Side-chain requirements for a nanobody directed at the protease Prp

The site on the ribosomal processing cysteine protease Prp from a Candidatus Fermentithermobacillaceae bacterium posed a mixed chemical problem. Small and hydrophobic residues on its helices and strands lay among acidic side chains and a histidine-bearing loop, so a binder had to cover nonpolar surface while accommodating polar groups. All structures and effects on binding are presumably reasonable guesses from a structure prediction model, and none was measured.

Target sequence: MVRARLLRKPAAVASGRAVLCGYVVEGHAGHGKHGSDIVCAAVSAISQTILFALQDILGESEVECRVEEGDMRVCIAPDKAAEEGPKALLKAFELGMRSIAHSYPQSVRIDDTGH

Starting nanobody sequence: QVQLVESGGGLVQPGGSLRLSCAASGSTFRYNSRGWYRQAPGKQRELVAHILGRSTTVYADSVKGRFTISRDNAKNTVYLQMNSLKPEDTAVYYCNEALVLILFSSGPGAGGYGSWGQGTQVTVSS

Predicted complex (target, then binder):
């Protein structure tokens, strides 16, 4: 089971409204099962592409990340996440991951409760 | 097409050091993952260390603190500094470049995508 957690925090530039500012991806999508390799590839591609794009737009010092086998965390400041570019990238992550979780609910679960 | 050439393998005593190099020629992309997998006799190929994007690094737990991966963009070369080598580090080390590093499946074939070098033998023997 892969768990994708959406990180939402209040942003001053959004009048204190919570904004999507990061994500955590953890676990494994069913070791050795046919079809779960496709899910692992999709999750890896989306999470890494969004990380690279955030780093490219904001600079690496503005993007907190930890990347390990079965554990990835990406986070940026909430006020930065409210900017047009980073906001669109994080929305793309959410939509991609929700689509995978909808199609493969036994392999990927979304957790959108914040921390 | 990208071609990957490893060098720097050899025989070393426990506690010793080696530095592997992986030079790429042909068409590459800077956001591709580049690094090493290793395969010991009778075992599955496993991830060792990779660089993702500009400077993000991933290490297997078994090598953290002992191995350091680095990149020289001018030479299109990635290095693996291997310190405090142990007999269990004995394997063929394969350079790999792929669009994506598979992170959420550790089973057989999980890192089997992309381009591969021919491998370099590292032997740690007392």
């Amino acid at each position: 089971m892969v768990r994708a957690r959406l990180l939402r925090k209040p942003a001053a530039v959004a009048s204190g409204r919570a904004v999507l500012c990061g994500y955590v991806v953890e676990g494994h999508a069913g070791h050795g099962k046919h079809g779960s390799d496709i899910v692992c590839a999709a999750v890896s591609a989306i999470s890494q592409t969004i990380l690279f794009a955030l780093q490219d737009i904001l600079g690496e010092s503005e993007v907190e990340c930890r990347v390990e086998e079965g554990d990835m965390r990406v986070c940026i400041a909430p006020d930065k996440a409210a900017e047009e570019g980073p906001k669109a990238l994080l929305k793309a992550f959410e939509l991609g991951m929700r689509s995978i979780a909808h199609s493969y609910p036994q392999s990927v679960r979304i957790d959108d409760t914040g921390h | 097409q990208v071609q990957l050439v490893e060098s720097g393998g050899g025989l070393v005593q426990p506690g010793g050091s080696l530095r592997l190099s992986c030079a790429a020629s042909g068409s590459t992309f800077r956001y591709n993952s580049r690094g090493w997998y290793r395969q010991a006799p009778g075992k599955q190929r496993e991830l060792v260390a990779h660089i993702l994007g500009r400077s993000t690094t991933v290490y297997a737990d078994s090598v953290k603190g002992r191995f350091t991966i680095s990149r020289d963009n001018a030479k299109n070369t990635v290095y693996l500094q291997m310190n405090s080598l142990k007999p269990e580090d004995t394997a063929v080390y394969y350079c790999n470049e792929a669009l994506v590093l598979i992170l959420f499946s550790s089973g057989p074939g999980a890192g089997g995508y992309g381009s591969w070098g021919q491998g370099t033998q590292v032997t740690v023997s007392s």

Residues are numbered sequentially along each chain, without an antibody numbering scheme. All mutations were in the nanobody. Each variant was built on and compared with the reference, the best design up to that point.

Tyr31Arg + Gly53Trp + Ser55Arg altered CDR1 and CDR2. Tyr31 had packed on target Phe52 and hydrogen-bonded to Asp56, Gly53 had grazed Phe52, and Ser55 had hydrogen-bonded to target Glu60. The variant underperformed in silico. Trp53 packed on Phe52, but neither arginine found a steady partner, and binder Arg30 lost its salt bridge to Asp56. Positive charge near this acidic patch apparently could not replace well-placed hydrogen bonds.

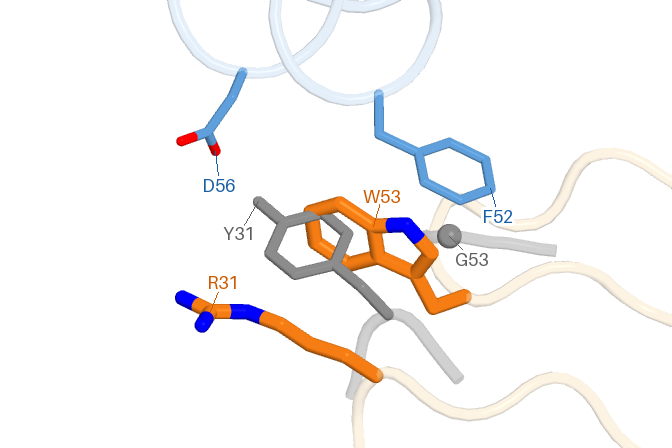
Tyr31Arg and Gly53Trp near target Phe52 and Asp56, with old side chains gray, new ones orange and target residues blue. The close-ups each come from a single predicted structure, whose polar contacts are dashed; the description keeps to bonds found in a majority of the models.

In CDR3, Leu99Ala + Ser106Asp replaced a leucine with no steady target contact and a serine resting on target His31. The modelled interface improved, and this variant became the reference. Ala99 likewise made no steady contact, while Asp106 packed on target His28. A carboxylate may suit this histidine-bearing loop, although the gain could also have come from position 99.

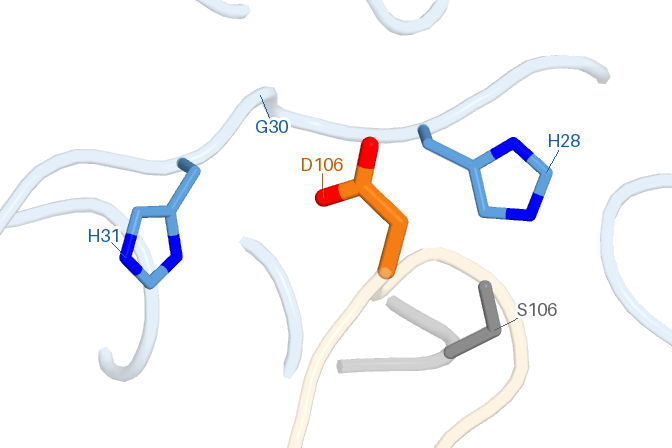
Ser106Asp beside target His28, Gly30 and His31.

Val100Leu + Leu101Glu + Asp106Gly changed CDR3 residues that had contacted, respectively, target Ser44 and Ala45, Gln48 through a backbone hydrogen bond, and His28. Predicted affinity was lower. Leu100 packed on Ala45 and Gln48, and Glu101 kept the backbone bond, but Gly106 only brushed the target, and binder Arg54 lost its salt bridge to target Glu60. Reduced packing or a more flexible loop may have contributed.

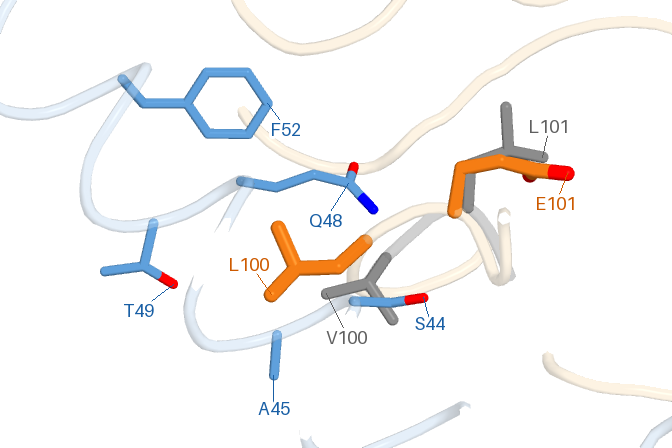
Val100Leu and Leu101Glu near target Ser44, Ala45, Gln48 and Phe52.

Leu103Pro + Phe104Leu altered the middle of CDR3. Leu103 had packed on target Val67 and formed backbone hydrogen bonds to Ser44 and Gly70. Phe104 had lain against target Val25, Val43, Ser44 and Gly70, its backbone bonded to Ala29. A large predicted loss followed. Pro103 scarcely reached Ser44, and Leu104 retained only Val25. Proline lacks an amide hydrogen and leucine is smaller than phenylalanine, so backbone pairing and pocket filling probably suffered together.

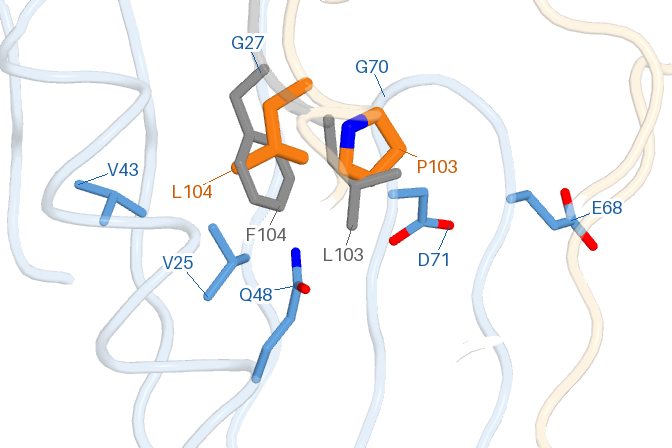
Leu103Pro and Phe104Leu among target Val25, Val43, Gln48 and Gly70.

Val100Phe + Gly109Pro + Ala110Pro replaced the valine on target Ser44 and Ala45, along with two CDR3 residues lacking steady contacts. This variant outperformed the reference in silico and replaced it. Phe100 packed on target Ala45 and Gln48, and Pro110 on Gly35, while Pro109 stayed free. Backbone pairing shifted from binder Leu103 with target Gly70 to binder Phe104 with target Glu69. The ring may have covered the helix better, and the prolines may have stiffened the loop.

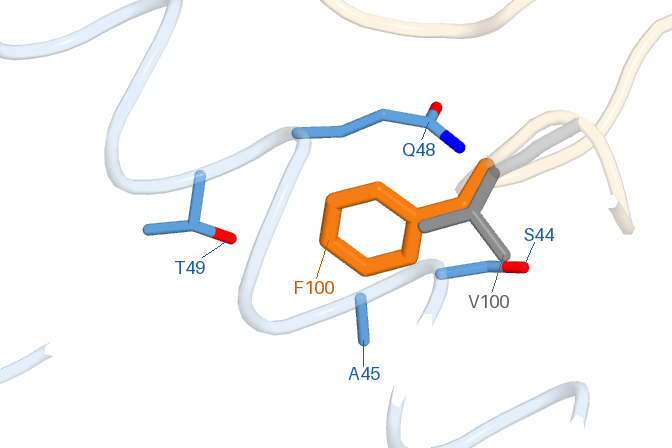
Val100Phe against target Ser44, Ala45, Gln48 and Thr49.

Arg34Met changed a CDR1 residue with no steady target contact. Predicted affinity was essentially unchanged, and the reference was kept. Methionine made no steady contact either, consistent with a position outside the interface.

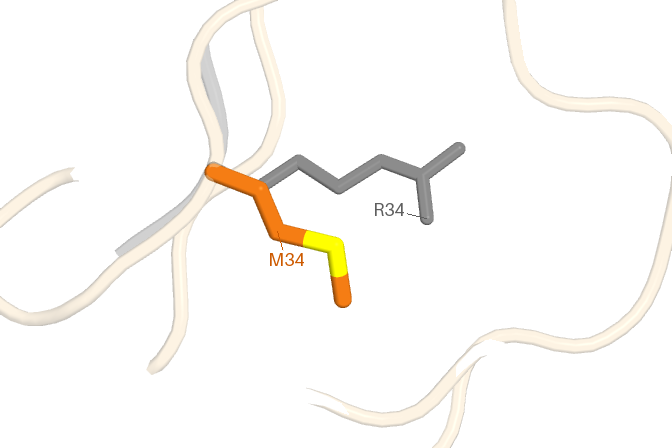
Arg34Met, with no target residue close enough to be drawn.

Tyr31Asp + Thr56Ala + Leu103Ile spanned all three CDRs. Tyr31 had engaged target Phe52 and Asp56, Thr56 had hydrogen-bonded to target Gln55 and packed on Val67, and Leu103 had contacted target Ser44 and Glu69. By the model, the variant was less likely to bind. Asp31 lost both partners and Ala56 made only glancing contacts, whereas Ile103 kept the Ser44 bond and packed on target Met72. Exchanging an aromatic ring for a negative charge near an acidic patch was a plausible cause, though not an isolated one.

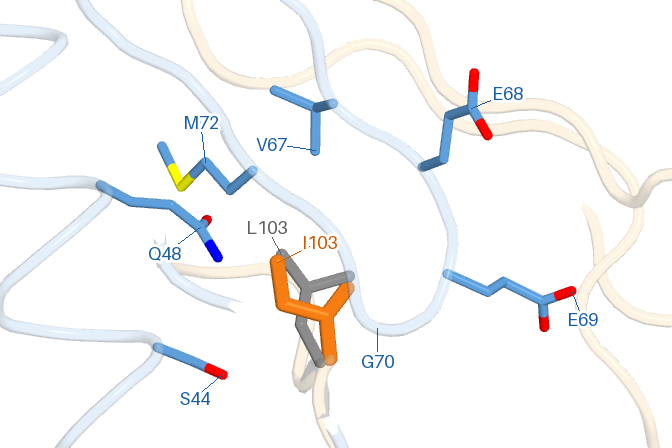
Leu103Ile near target Ser44, Val67, Glu69 and Met72.

Asp106Thr replaced the aspartate lying against target His28. The modelled interface neither improved nor deteriorated appreciably, and Asp106 was retained. Threonine also packed on His28, suggesting that a small polar residue sufficed without a negative charge.

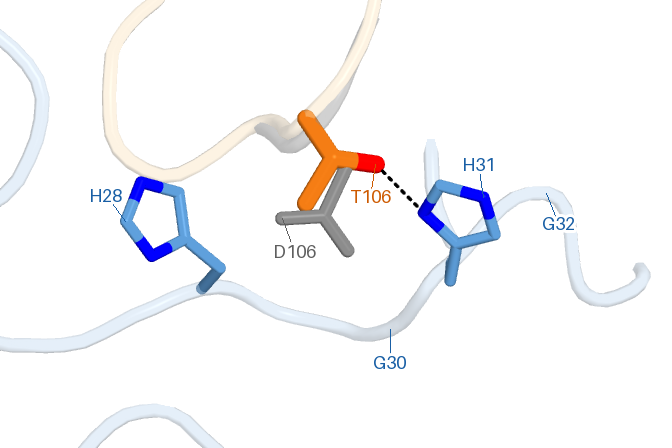
Asp106Thr beside target His28, Gly30 and His31.

Ile102Pro altered the CDR3 residue that packed on target Ala41. The variant performed about as well as the reference in silico and was not adopted. Pro102 only skimmed target Cys40 and Ser44, and backbone pairing moved back from target Glu69 to Gly70. The isoleucine had perhaps contributed little, or the rearrangement made up for it.

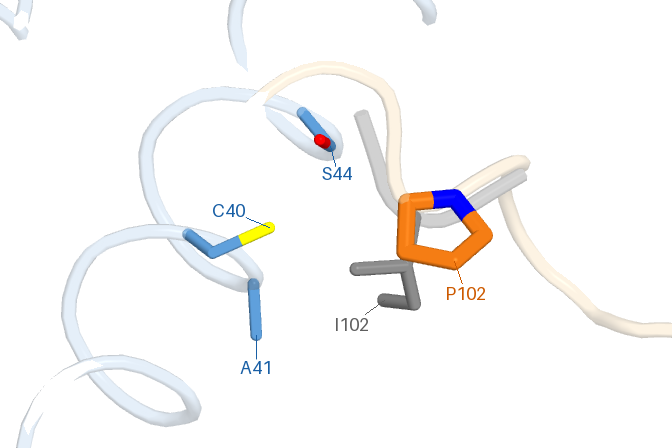
Ile102Pro near target Cys40, Ala41 and Ser44.

Thr56Leu + Phe100Arg + Asp106Gly replaced residues contacting, in that order, target Gln55 and Val67, Ala45 and Gln48, and His28. The modelled interface deteriorated sharply. Leu56 packed on target Leu51 and Cys65 without the Gln55 hydrogen bond, Arg100 still lay on Ala45 and Gln48, and Gly106 made only marginal contact. Binder Phe104 also lost its backbone bond to target Glu69. Placing a charge on the uncharged helix face may have been costly, but the three effects could not be separated.

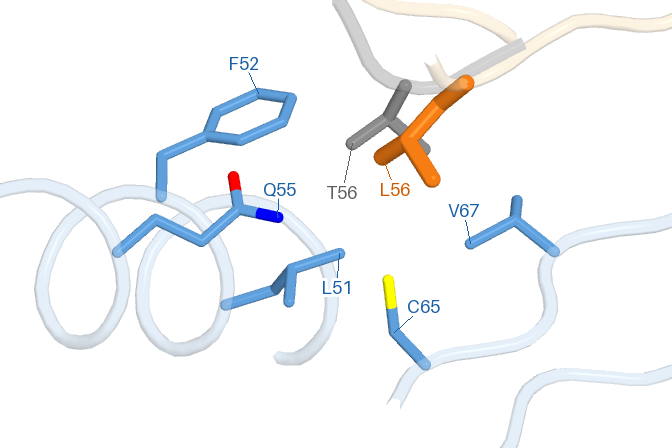
Thr56Leu near target Leu51, Gln55, Cys65 and Val67.

Phe104Val shortened the side chain that packed among target Val25, Val43, Gly70 and Met72. The result was a predicted loss. Val104 touched target Val2, Gly27, Cys40 and Val43 and kept its backbone bond to Ala29, but not that to Glu69. Valine was presumably too small to fill the pocket as the ring had.

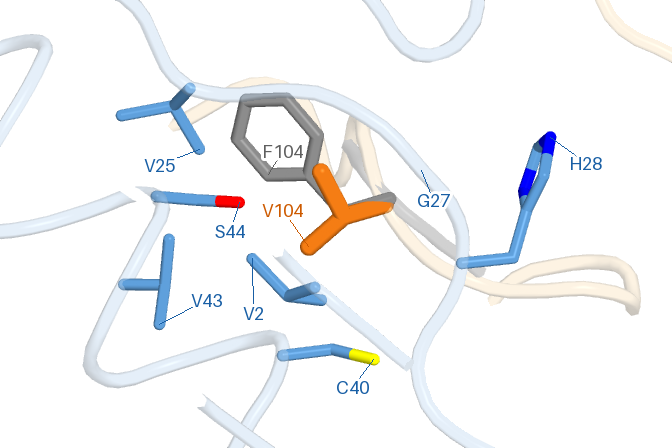
Phe104Val among target Val2, Val25, Gly27, Cys40 and Val43.

Ile102Phe placed an aromatic residue where isoleucine had rested on target Ala41. Predicted affinity was higher, and the variant became the reference. Phe102 spread across target Asp37, Cys40 and Ala41. Nearby, binder Phe100 extended to target Thr49 and Phe52, and binder Leu101 gained a backbone hydrogen bond to target Ser44. The broad ring probably covered helix surface that isoleucine and proline had left open, helping to seat the neighboring residues.

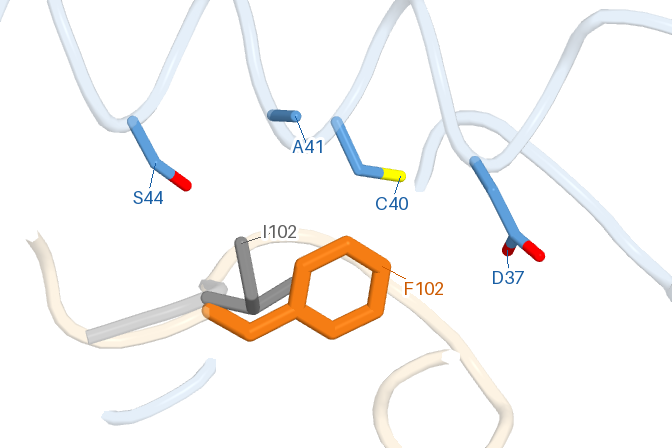
Ile102Phe against target Asp37, Cys40, Ala41 and Ser44.

In CDR2, Leu52Ile + Thr56Ile changed a leucine packed on target Gln48 and Phe52 and the threonine contacting target Gln55 and Val67. There was no clear predicted gain or loss, so the reference stood. Ile52 kept the leucine's contacts and added Val67, while Ile56 packed on target Leu51, Cys65 and Val67. Extra nonpolar packing may have offset the missing Gln55 hydrogen bond.

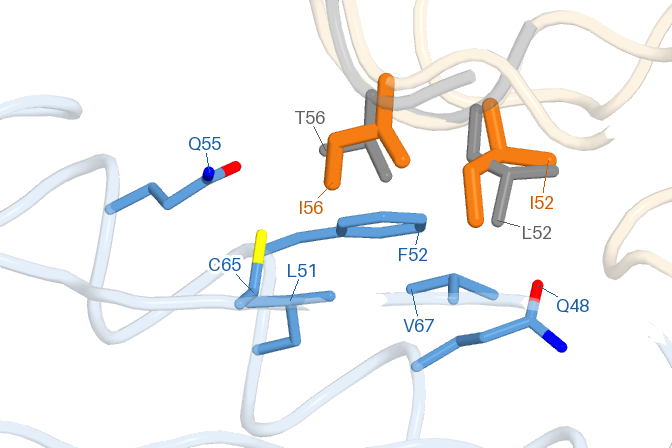
Leu52Ile and Thr56Ile near target Gln48, Leu51, Phe52, Gln55 and Val67.

Leu52Tyr + Phe102Leu + Asp106Arg altered the same CDR2 leucine, the ring covering target Asp37, Cys40 and Ala41, and an aspartate that now both packed on target His28 and hydrogen-bonded to His31. The variant underperformed by a wide margin in silico. Tyr52 kept only target Phe52, Leu102 only Ala41, and Arg106 only His28. Each position had lost contacts, so the cost may have been shared.

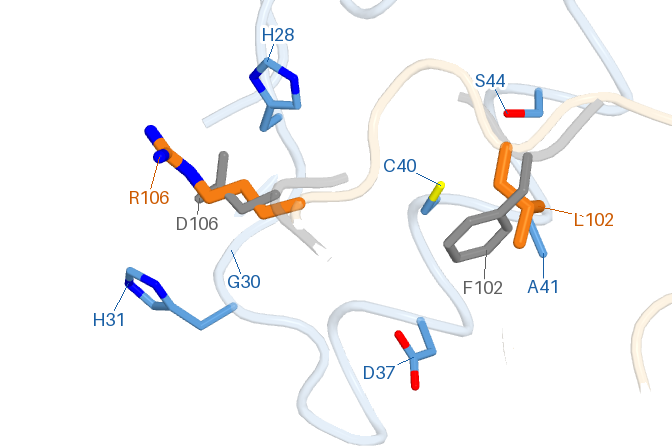
Phe102Leu and Asp106Arg near target His28, His31, Asp37, Cys40 and Ala41.

Leu101Phe changed a CDR3 residue whose backbone hydrogen-bonded to target Ser44 and Gln48. The modelled interface deteriorated. Phe101 kept only the Gln48 bond, and binder Phe104 lost its pairing with target Glu69, although binder Ser105 gained a backbone bond to target His28. The ring found no packing partner on the target and may have displaced the main chain.

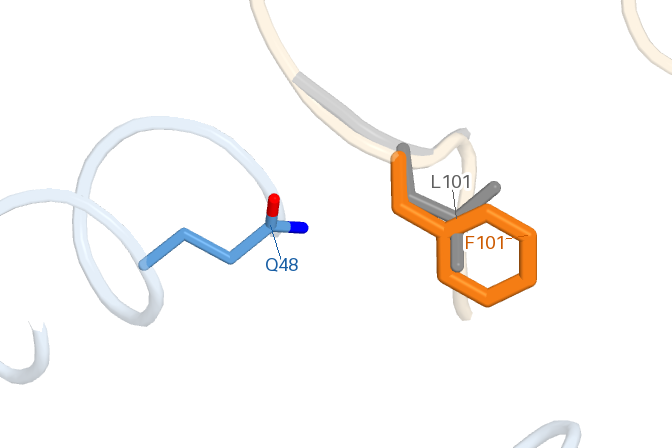
Leu101Phe beside target Gln48.

Phe100Leu + Phe104Met removed the ring lying on target Ala45, Gln48, Thr49 and Phe52 and the ring in the pocket lined by target Val25 and Val43. The model made this variant much less likely to bind. Leu100 reached only target Ser44 and Ala45. Met104 shifted toward target Val2, Glu26 and Asp71, losing Val43, Met72 and the Glu69 backbone bond. Flexible aliphatic chains seemed poor substitutes for flat rings, though either mutation might have dominated.

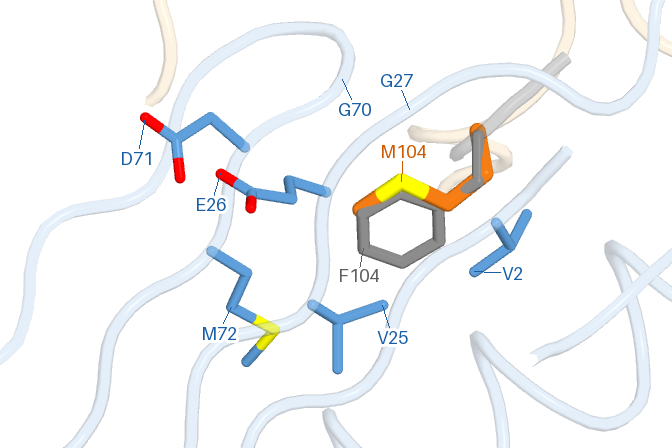
Phe104Met among target Val2, Val25, Glu26, Gly70 and Asp71.

Phe100Leu alone replaced the ring spanning target Ala45, Gln48, Thr49 and Phe52. Predicted affinity was far lower. Leu100 kept Ala45 and Gln48 but fell short of Thr49 and Phe52, and the backbone bonds from binder Leu101 to target Ser44 and from binder Phe104 to target Glu69 disappeared. This mutation was thus sufficient for a large predicted loss, suggesting that the ring both covered the helix and positioned CDR3.

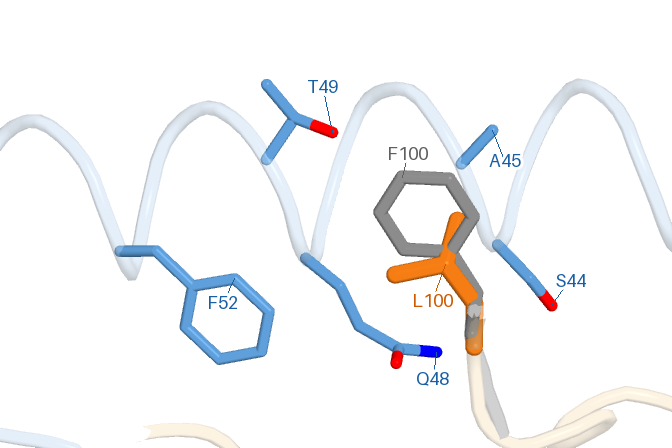
Phe100Leu against target Ala45, Gln48, Thr49 and Phe52.

The best design overall carried Leu99Ala + Val100Phe + Ile102Phe + Ser106Asp + Gly109Pro + Ala110Pro, all in CDR3. It far outperformed the starting nanobody in silico, and its interface was predicted with confidence.

Final nanobody sequence: QVQLVESGGGLVQPGGSLRLSCAASGSTFRYNSRGWYRQAPGKQRELVAHILGRSTTVYADSVKGRFTISRDNAKNTVYLQMNSLKPEDTAVYYCNEAAFLFLFSDGPPPGGYGSWGQGTQVTVSS

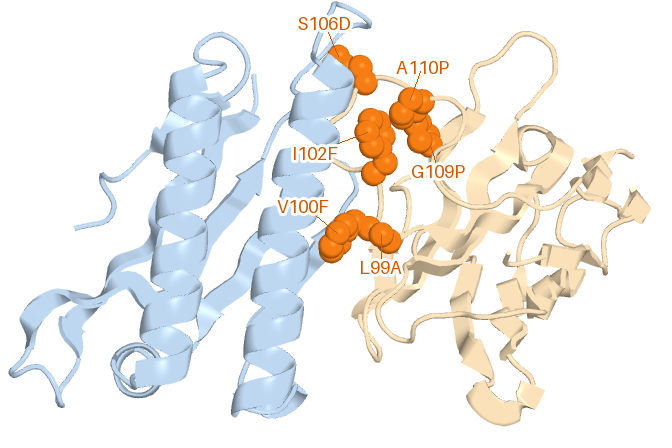
The whole final complex, with the target pale blue, the binder pale orange and side chains that differ from the start as orange spheres.

Against this target, the predictions favored a CDR3 with phenylalanine at positions 100, 102 and 104. Phe100 and Phe102 covered the target helix between Asp37 and Phe52, while Phe104 occupied the pocket formed by target Val25, Val43, Gly70 and Met72. Between them, leucines at binder positions 101 and 103 supported backbone hydrogen bonds to that helix. Position 106 accepted a small polar residue, aspartate or threonine, against target His28. Outside CDR3, the favored designs kept Tyr31 on target Phe52 and Asp56, Arg30 paired with Asp56, and Ser55 bonded to target Glu60, while binder positions 52 and 56 tolerated isoleucine together.

The predictions argued most directly against smaller side chains at binder positions 100 and 104 and against a ring at 101. On the weaker evidence of combined mutations, they also disfavored proline at 103, charge at 31, 55 or 100, and glycine or arginine at 106.